Variants of a minibinder against a DUF6455 domain-containing protein

The target was a DUF6455 domain-containing protein from Alphaproteobacteria.

Target sequence: MSFLDYLISVDARTALMGRMMQKLGVDRQLKTIPDHEAVTSRAVDRCRSCGHQDECAVWLDENEQPNDPPDYCRNRDLIARLQHAAGLR

Starting binder sequence: DEEELLEELRESPEMIIMRHSMIANDVMRRIRRGELSRAEVREAADYLRRRTRRHPRAFERAMRILDAAQ

Predicted structure:
Amino acid sequence: MSFLDYLISVDARTALMGRMMQKLGVDRQLKTIPDHEAVTSRAVDRCRSCGHQDECAVWLDENEQPNDPPDYCRNRDLIARLQHAAGLR
Amino acid sequence: DEEELLEELRESPEMIIMRHSMIANDVMRRIRRGELSRAEVREAADYLRRRTRRHPRAFERAMRILDAAQ
């Protein structure tokens, strides 16, 4: 794998995380928490270690207004916490 | 190009800034660990420049992060 291929993969993984948080209504809430850069870094790491990237991409295309992430999403707990802070739950 | 513009309109500006800053931070950590060649650092900078060309704040933040890695 070339380094450019690596960058494209990292870009794709962080884009999936961003789409997930946007669809679940928490993309703006992430900036409101203390240490949001560290929290975001850990959330990205969870996505980069996730083996479900293709499945996640399909799920995002098929689900326009979801209330919950898919069961395999390693950021489920973070998202639920952000939804609570945003008043969505 | 039209497809590229449409793709960029699907993301909020805030998500674009955050996402590309995270990529730049990852590259910065690799530079500081000595994991990247000079050619690879240049590739990363060129990649981020291309991806953020329509988003000045994202561009500026990403380039500042990479400059700080030296």
């Amino acid at each position: 794998m070339s380094f450019l291929d690596y960058l494209i993969s990292v870009d794709a993984r962080t884009a999936l995380m961003g789409r997930m948080m946007q669809k679940l209504g928490v993309d703006r809430q992430l900036k409101t928490i203390p240490d949001h850069e560290a929290v975001t870094s850990r959330a990205v790491d969870r996505c980069r270690s996730c083996g479900h990237q293709d499945e996640c991409a399909v799920w995002l295309d098929e689900n326009e207004q979801p209330n919950d992430p898919p069961d395999y999403c390693r950021n489920r707990d973070l998202i639920a916490r952000l939804q609570h802070a945003a008043g969505l739950r | 190009d039209e497809e590229e513009l449409l793709e960029e309109l699907r993301e909020s500006p805030e998500m674009i800034i955050m996402r590309h800053s995270m990529i730049a931070n990852d590259v910065m950590r690799r530079i500081r660990r000595g994991e990247l060649s000079r050619a690879e650092v240049r590739e990363a900078a060129d990649y981020l420049r291309r991806r953020t060309r329509r988003h000045p704040r994202a561009f500026e933040r990403a380039m500042r992060i990479l400059d700080a890695a030296q």

All structures and binding outcomes described here are predictions, with no experimental measurements behind them.

The first variant carried leucine in place of Glu43, a residue of binder helix 3 that only grazed target Phe3, Leu4 and Leu7. The predicted effect was negative, and the starting sequence remained the working design. No reliable bound arrangement emerged, so contacts could not explain the loss.

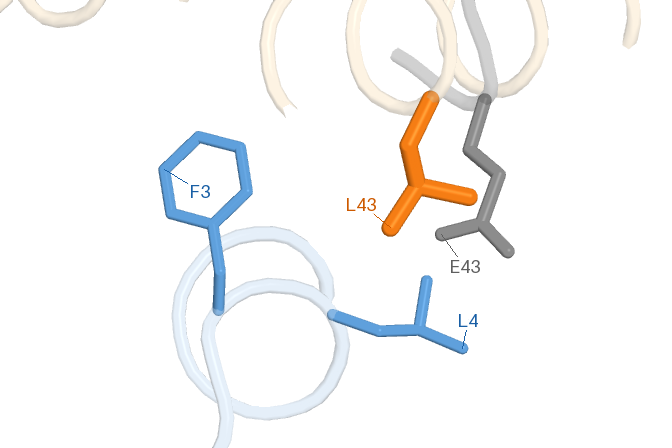
Leucine in place of binder Glu43 near target Phe3 and Leu4, with the old side chain gray, the new one orange and target residues blue. Dashes in these pictures mark polar contacts in a single prediction; the text counts only contacts that most of the models share.

Aspartate was tried in place of Arg29, which sat on helix 2 without a lasting target contact. This edit also had a negative predicted effect. The complex could not be modelled with confidence, although repulsion from acidic target residues was one possible cause.

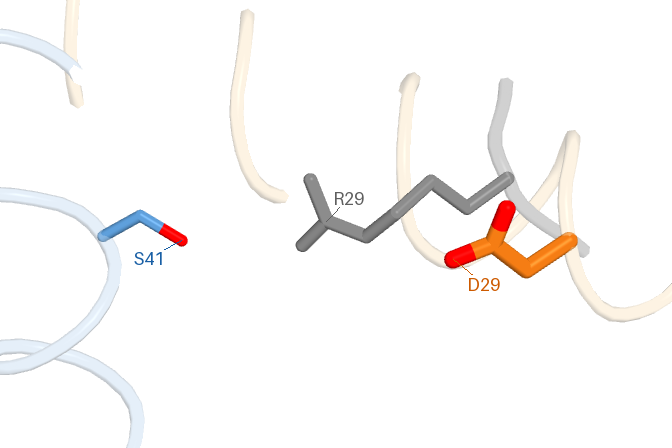
Aspartate in place of binder Arg29, with target Ser41.

Tyrosine was placed on helix 2 in place of Asn25, which likewise had no consistent partner on the target. The predicted effect was strongly positive, and this variant became the working design. The ring lay against target Glu37 and Thr40, while binder Asp26, Arg29 and Glu43 gained contacts with target Val10, Asp45 and Phe3, respectively. A larger, less polar side chain probably covered surface that asparagine had left open.

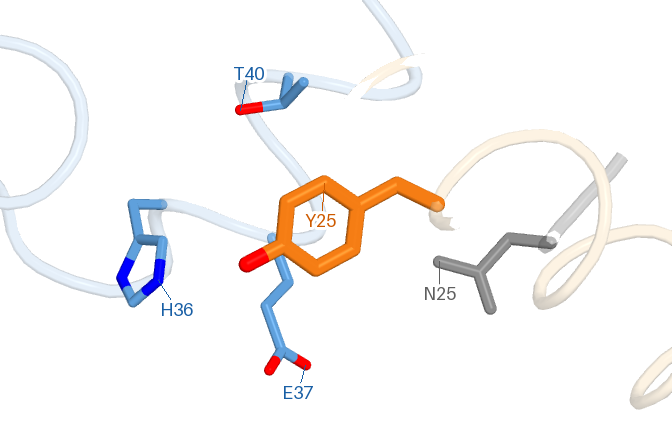
Tyrosine in place of binder Asn25, with target His36, Glu37 and Thr40.

The next edit put arginine in place of Glu43, which by now rested against target Phe3. The predicted effect was neutral, and glutamate stayed. Arginine kept the Phe3 contact; elsewhere, binder Arg29 gained a hydrogen bond to target Ser41, and binder Arg19 lost its salt bridge to target Asp11. The sign of the charge at position 43 seemed to matter little.

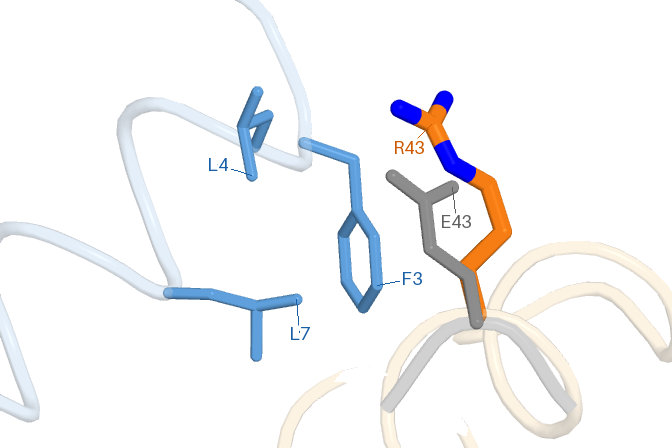
Arginine in place of binder Glu43, with target Phe3, Leu4 and Leu7.

On helix 1, aspartate went in place of Arg10, which made no persistent target contact in the working design. Predicted binding was essentially unchanged, and the edit was not kept. Aspartate found no partner either, suggesting that this position lay outside the interface.

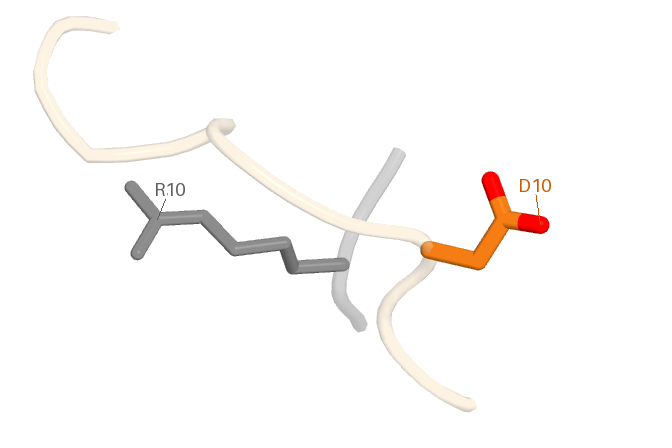
Aspartate in place of binder Arg10, with the old binder overlaid on the new pose and no target residue near enough to draw.

Another variant had histidine in place of Arg30, a helix 2 residue lying against target Tyr6. Its predicted effect was negative. Histidine touched both Phe3 and Tyr6 of the target, but binder Glu43 lost its contact with Phe3. The rigid ring may have disturbed packing that flexible arginine had accommodated.

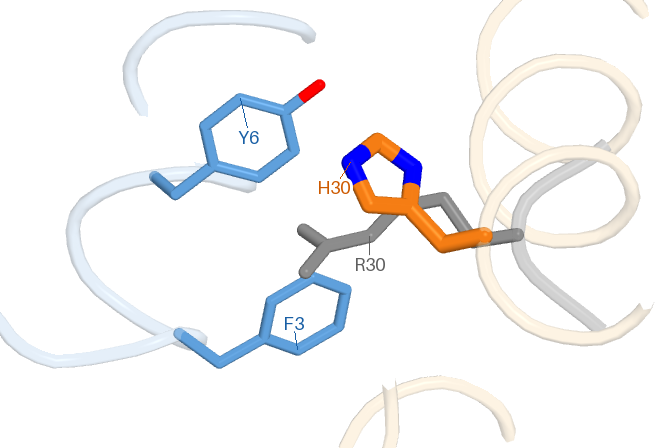
Histidine in place of binder Arg30, with target Phe3 and Tyr6.

In the loop between helices 2 and 3, tryptophan was tried in place of Leu36, which contacted target Phe3. A strongly negative predicted effect followed. There was no dependable pose to inspect, but the bulky indole may have been too large for the space around Phe3.

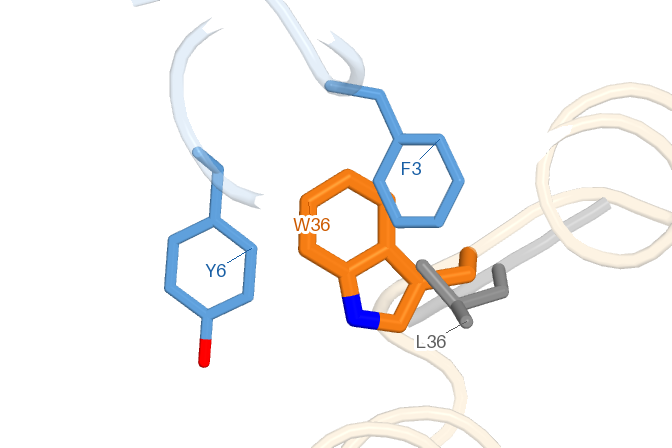
Tryptophan in place of binder Leu36, with target Phe3 and Tyr6.

Near the start of helix 2, valine went in place of Met15, which lay against target Gly18 and Gln22. The predicted effect was positive, and valine joined Tyr25 in the working design. It kept both contacts and added target Asp27, while binder Glu14, Met18 and Tyr25 reached target Arg28, Met21 and His36, respectively. Because glycine has no side chain, a compact nonpolar residue opposite it plausibly let the helices settle closer together.

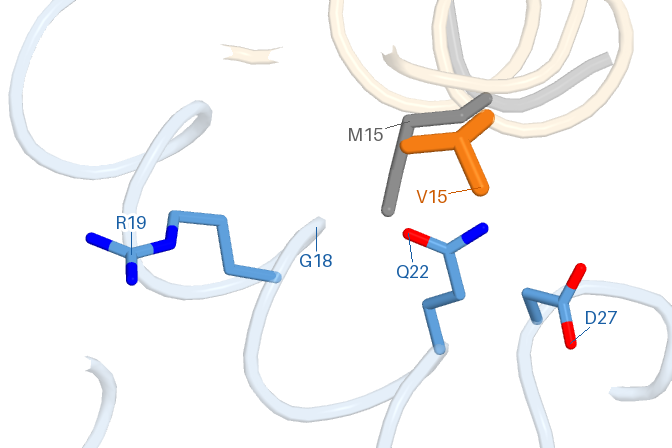
Valine in place of binder Met15, with target Gly18, Arg19, Gln22 and Asp27.

Asparagine was then tested in place of Val15, which touched target Gly18, Gln22 and Asp27. Here the predicted effect was negative, so valine stayed. Asparagine formed a hydrogen bond with Gln22 but lost the other two contacts. The polar bond apparently did not make up for the lost packing.

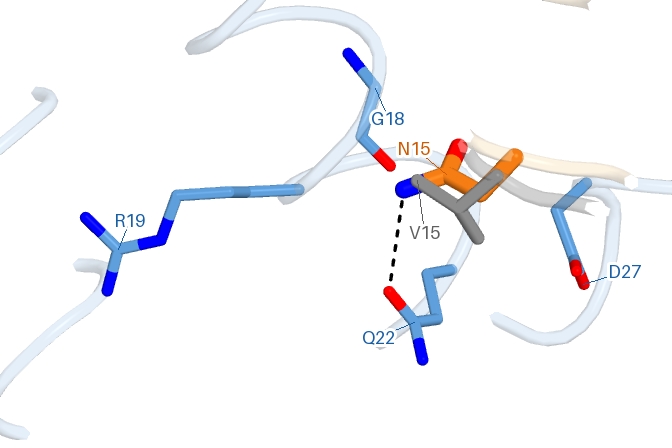
Asparagine in place of binder Val15, with target Gly18, Arg19, Gln22 and Asp27.

The next variant carried tyrosine in place of Asp26, a helix 2 residue that hydrogen-bonded to target Tyr6, touched Val10 and Val44, and sat near the like charge of Asp45. The predicted effect was neutral, and the edit was set aside. Tyrosine spread over target Tyr6, Val10, Ser41, Val44 and Asp45, with hydrogen bonds to Asp45 and the Ser41 backbone. The cost of accommodating so large a ring may have offset these interactions and the relief of charge repulsion.

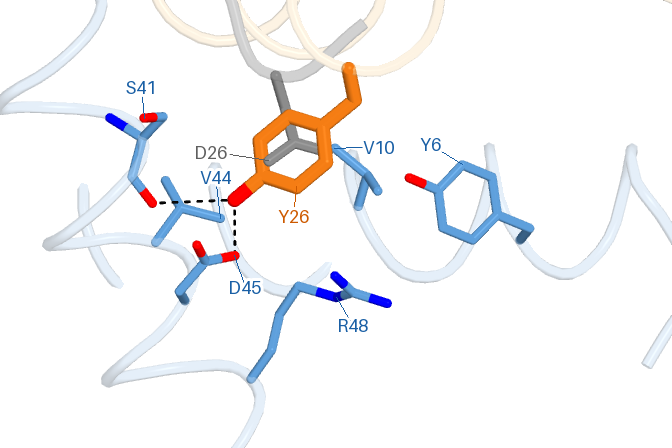
Tyrosine in place of binder Asp26, with target Tyr6, Val10, Ser41, Val44, Asp45 and Arg48.

On helix 3, leucine went in place of Tyr47, which lay across target Leu4, Leu7 and Asp11 and hydrogen-bonded to that aspartate. The predicted effect was large and negative. Leucine retained only the Leu7 contact. The site probably needed the broad ring, its hydroxyl or both, but this edit removed them together and could not distinguish their roles.

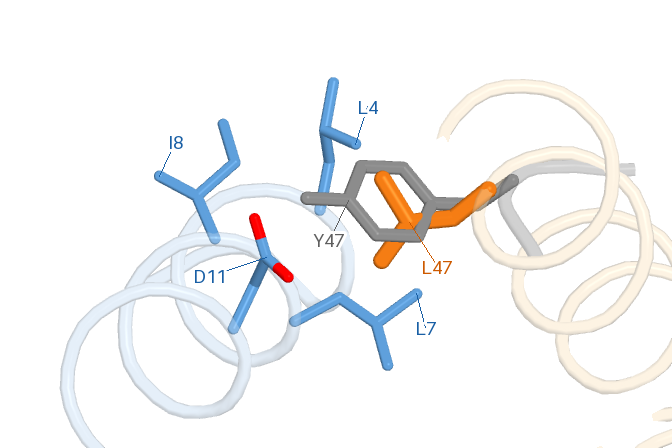
Leucine in place of binder Tyr47, with target Leu4, Leu7, Ile8 and Asp11.

Proline was introduced in place of binder Arg19, which rested on target Thr14 and Ala15 from helix 2. This had a sharply negative predicted effect. Proline touched target Asp11, Thr14 and Ala15, but the binder shifted, and its Val15 lost target Gln22 and Asp27. Lacking a backbone amide hydrogen, proline likely distorted the helix that presented these contacts.

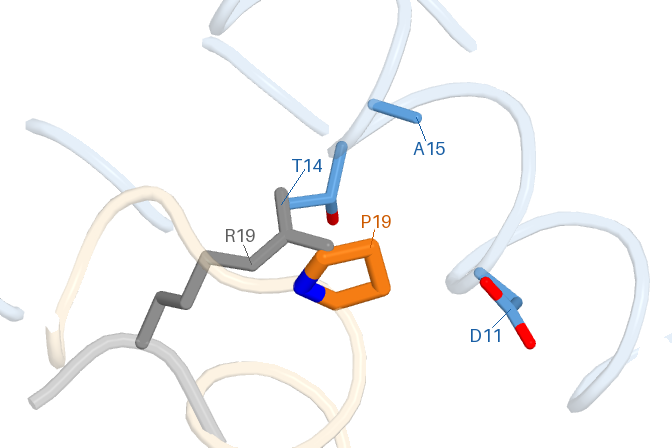
Proline in place of binder Arg19, with target Asp11, Thr14 and Ala15 and the old binder overlaid on the new pose.

Valine was tried in place of Glu43, still in contact with target Phe3. The predicted effect proved strongly negative. Valine also touched Phe3, but binder Met22, Tyr25 and Asp26 lost target Met21, His36 and Val44, respectively. The local contact offered no explanation. Taken with the leucine and arginine variants, the result suggested a preference for a long, charged side chain that could lie along Phe3 while keeping its tip in water.

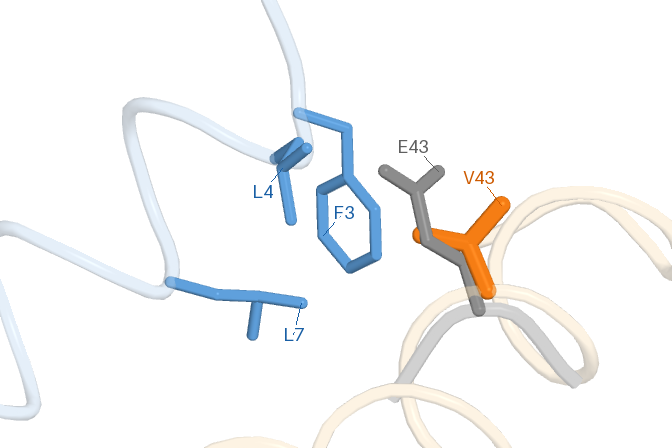
Valine in place of binder Glu43, with target Phe3, Leu4 and Leu7.

A further edit put valine in place of Asp26, which still bonded to target Tyr6 and touched Val10 and Val44 close to Asp45. With a positive predicted effect, this variant became the working design. Valine kept the contacts with both target valines and gave up the hydrogen bond. Binder Ala44 gained target Leu7, while binder Arg29 lost its salt bridge to Asp45. Since tyrosine had also removed the charge without benefit, a compact nonpolar fit probably contributed to the gain.

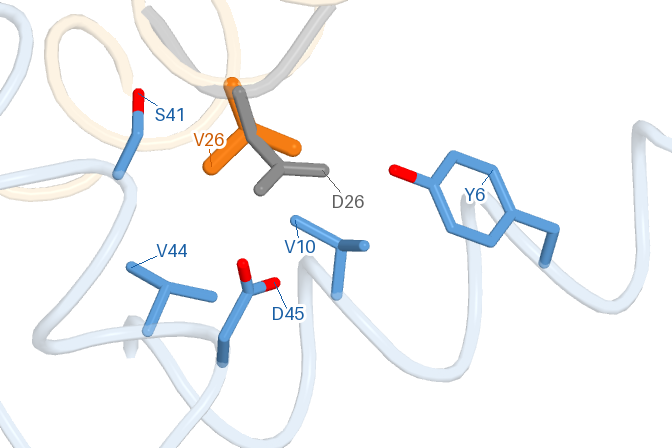
Valine in place of binder Asp26, with target Tyr6, Val10, Ser41, Val44 and Asp45.

Leucine was tested in place of Tyr25, which contacted target His36, Glu37 and Thr40, with a hydrogen bond to His36 and a backbone hydrogen bond to Ser41. Little change was predicted, and tyrosine was retained. Leucine kept only Glu37 and Thr40, implying that covering these two residues mattered more than aromaticity or the hydrogen bonds.

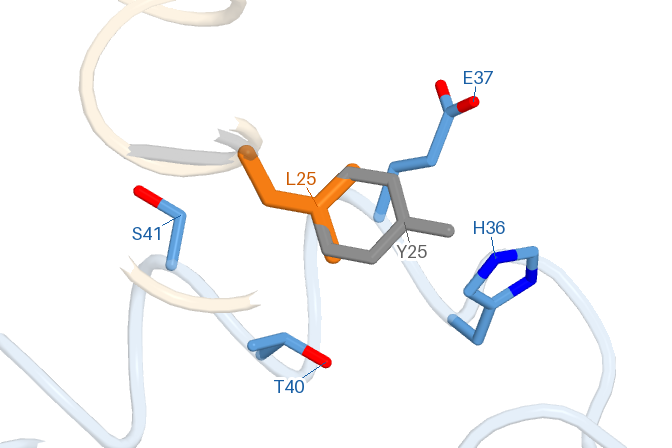
Leucine in place of binder Tyr25, with target His36, Glu37, Thr40 and Ser41.

Serine went in place of Val27, a helix 2 residue that only brushed target Leu7. The predicted effect was negative. Serine had marginal contact with target Phe3 and Leu7, while farther away binder Met18 exchanged target Gly18 and Asp27 for Thr14 and Thr40. The cause was perhaps indirect, with valine supporting the packing of the binder's own helices.

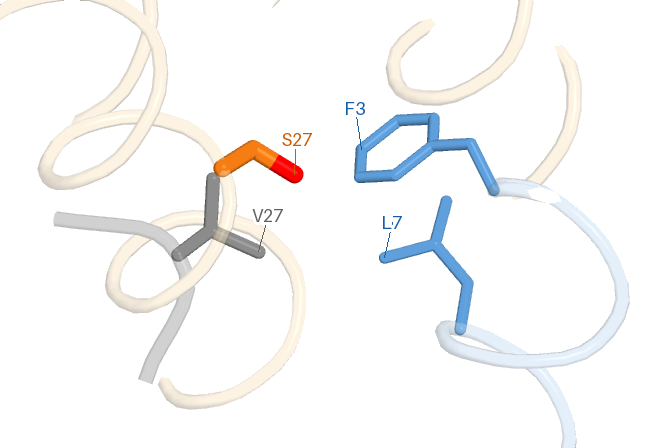
Serine in place of binder Val27, with target Phe3 and Leu7.

Asparagine in place of Val15 was tried again, now with Val26 present and with Val15 touching target Gly18 and Gln22. Once more the predicted effect was negative. Asparagine bonded to Gln22 and lost Gly18, supporting the inference that nonpolar packing over the glycine was worth more than a hydrogen bond beside it.

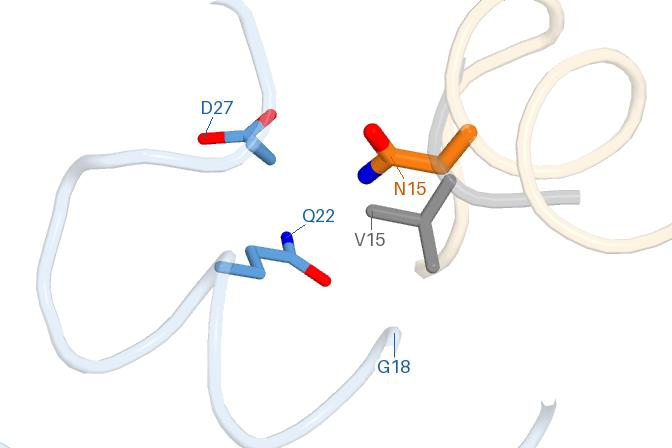
Asparagine in place of binder Val15, with target Gly18, Gln22 and Asp27.

Another variant had asparagine in place of Arg29, which lay against target Ser41 and near the like charge of Arg42. The edit was neutral in its predicted effect and was not carried forward. Asparagine hydrogen-bonded to target Ser41 and the Glu37 backbone, while binder Tyr25 lost its backbone bond to Ser41. A positive charge thus seemed unnecessary here, and the earlier result with aspartate may have reflected the added negative charge.

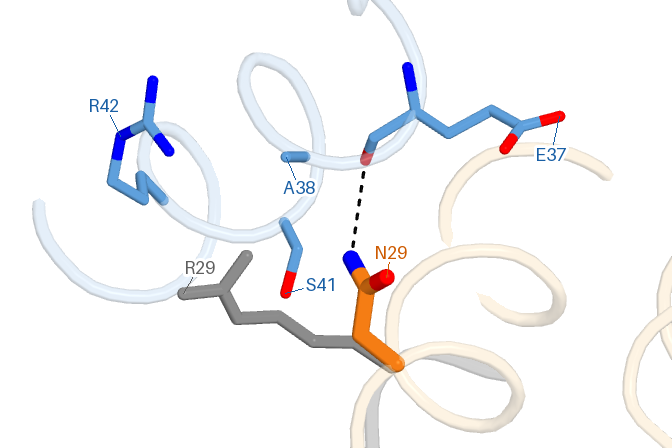
Asparagine in place of binder Arg29, with target Glu37, Ala38, Ser41 and Arg42.

In the middle of helix 2, tyrosine went in place of Met22, which nestled among target Thr14, Met17, Met21 and Thr40. The predicted effect was strongly negative. Tyrosine reached target Gly18 but lost Met21, and binder Val15 and Met18 both lost contact with Gly18. The rigid ring probably fitted poorly where methionine could bend, displacing the neighbouring part of the helix.

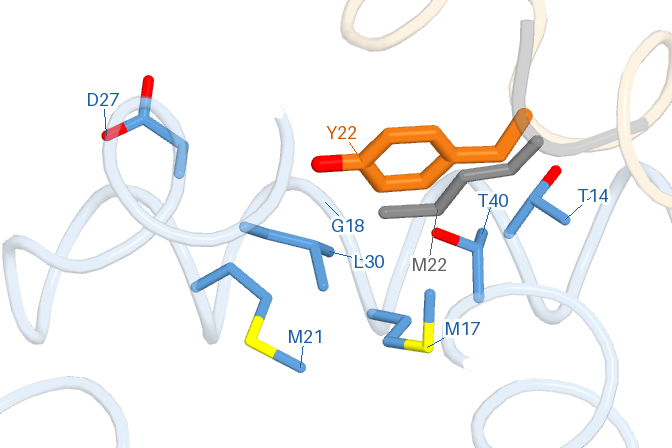
Tyrosine in place of binder Met22, with target Thr14, Met17, Gly18, Met21 and Thr40 among the residues drawn.

The best design overall carried valine in place of Met15, tyrosine in place of Asn25 and valine in place of Asp26. Relative to the start, the combined predicted effect was strongly positive, and the interface was modelled with confidence.

Final binder sequence: DEEELLEELRESPEVIIMRHSMIAYVVMRRIRRGELSRAEVREAADYLRRRTRRHPRAFERAMRILDAAQ

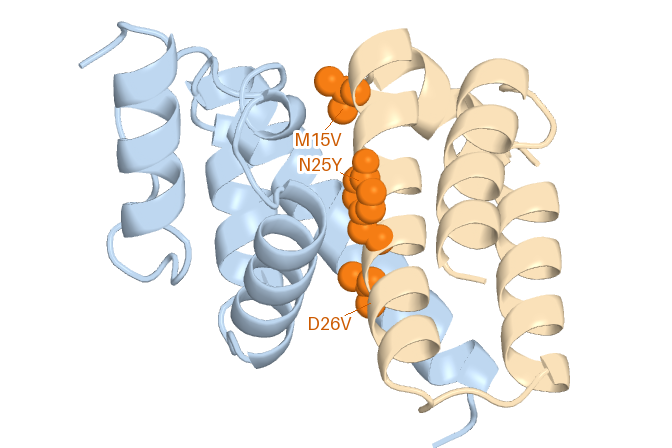
The whole final complex, with the target pale blue, the binder pale orange and the side chains that differ from the start shown as orange spheres.

Against this target, the predictions favored a largely nonpolar face on binder helix 2, with each side chain sized to its site. That meant compact valine at position 15 over target Gly18, flexible methionine at 22 against target Met17 and Met21, tyrosine or leucine at 25 over target Glu37 and Thr40, and valine at 26 between target Val10 and Val44. On helix 3 they favored Tyr47, which covered target Leu4, Leu7 and Ile8 and bonded to Asp11, itself paired with binder Arg19 and Arg51. Around target Phe3 and Tyr6, the preferred binder residues were Leu36, Arg30 and a long, charged side chain at 43. The predictions disfavored ring-bearing replacements at 22, 30 and 36, small polar residues at 15 and 27, proline at 19, aspartate at 29, leucine or valine at 43, and leucine at 47. Added hydrogen bonds did not by themselves improve predicted binding, which appeared to depend more on close packing.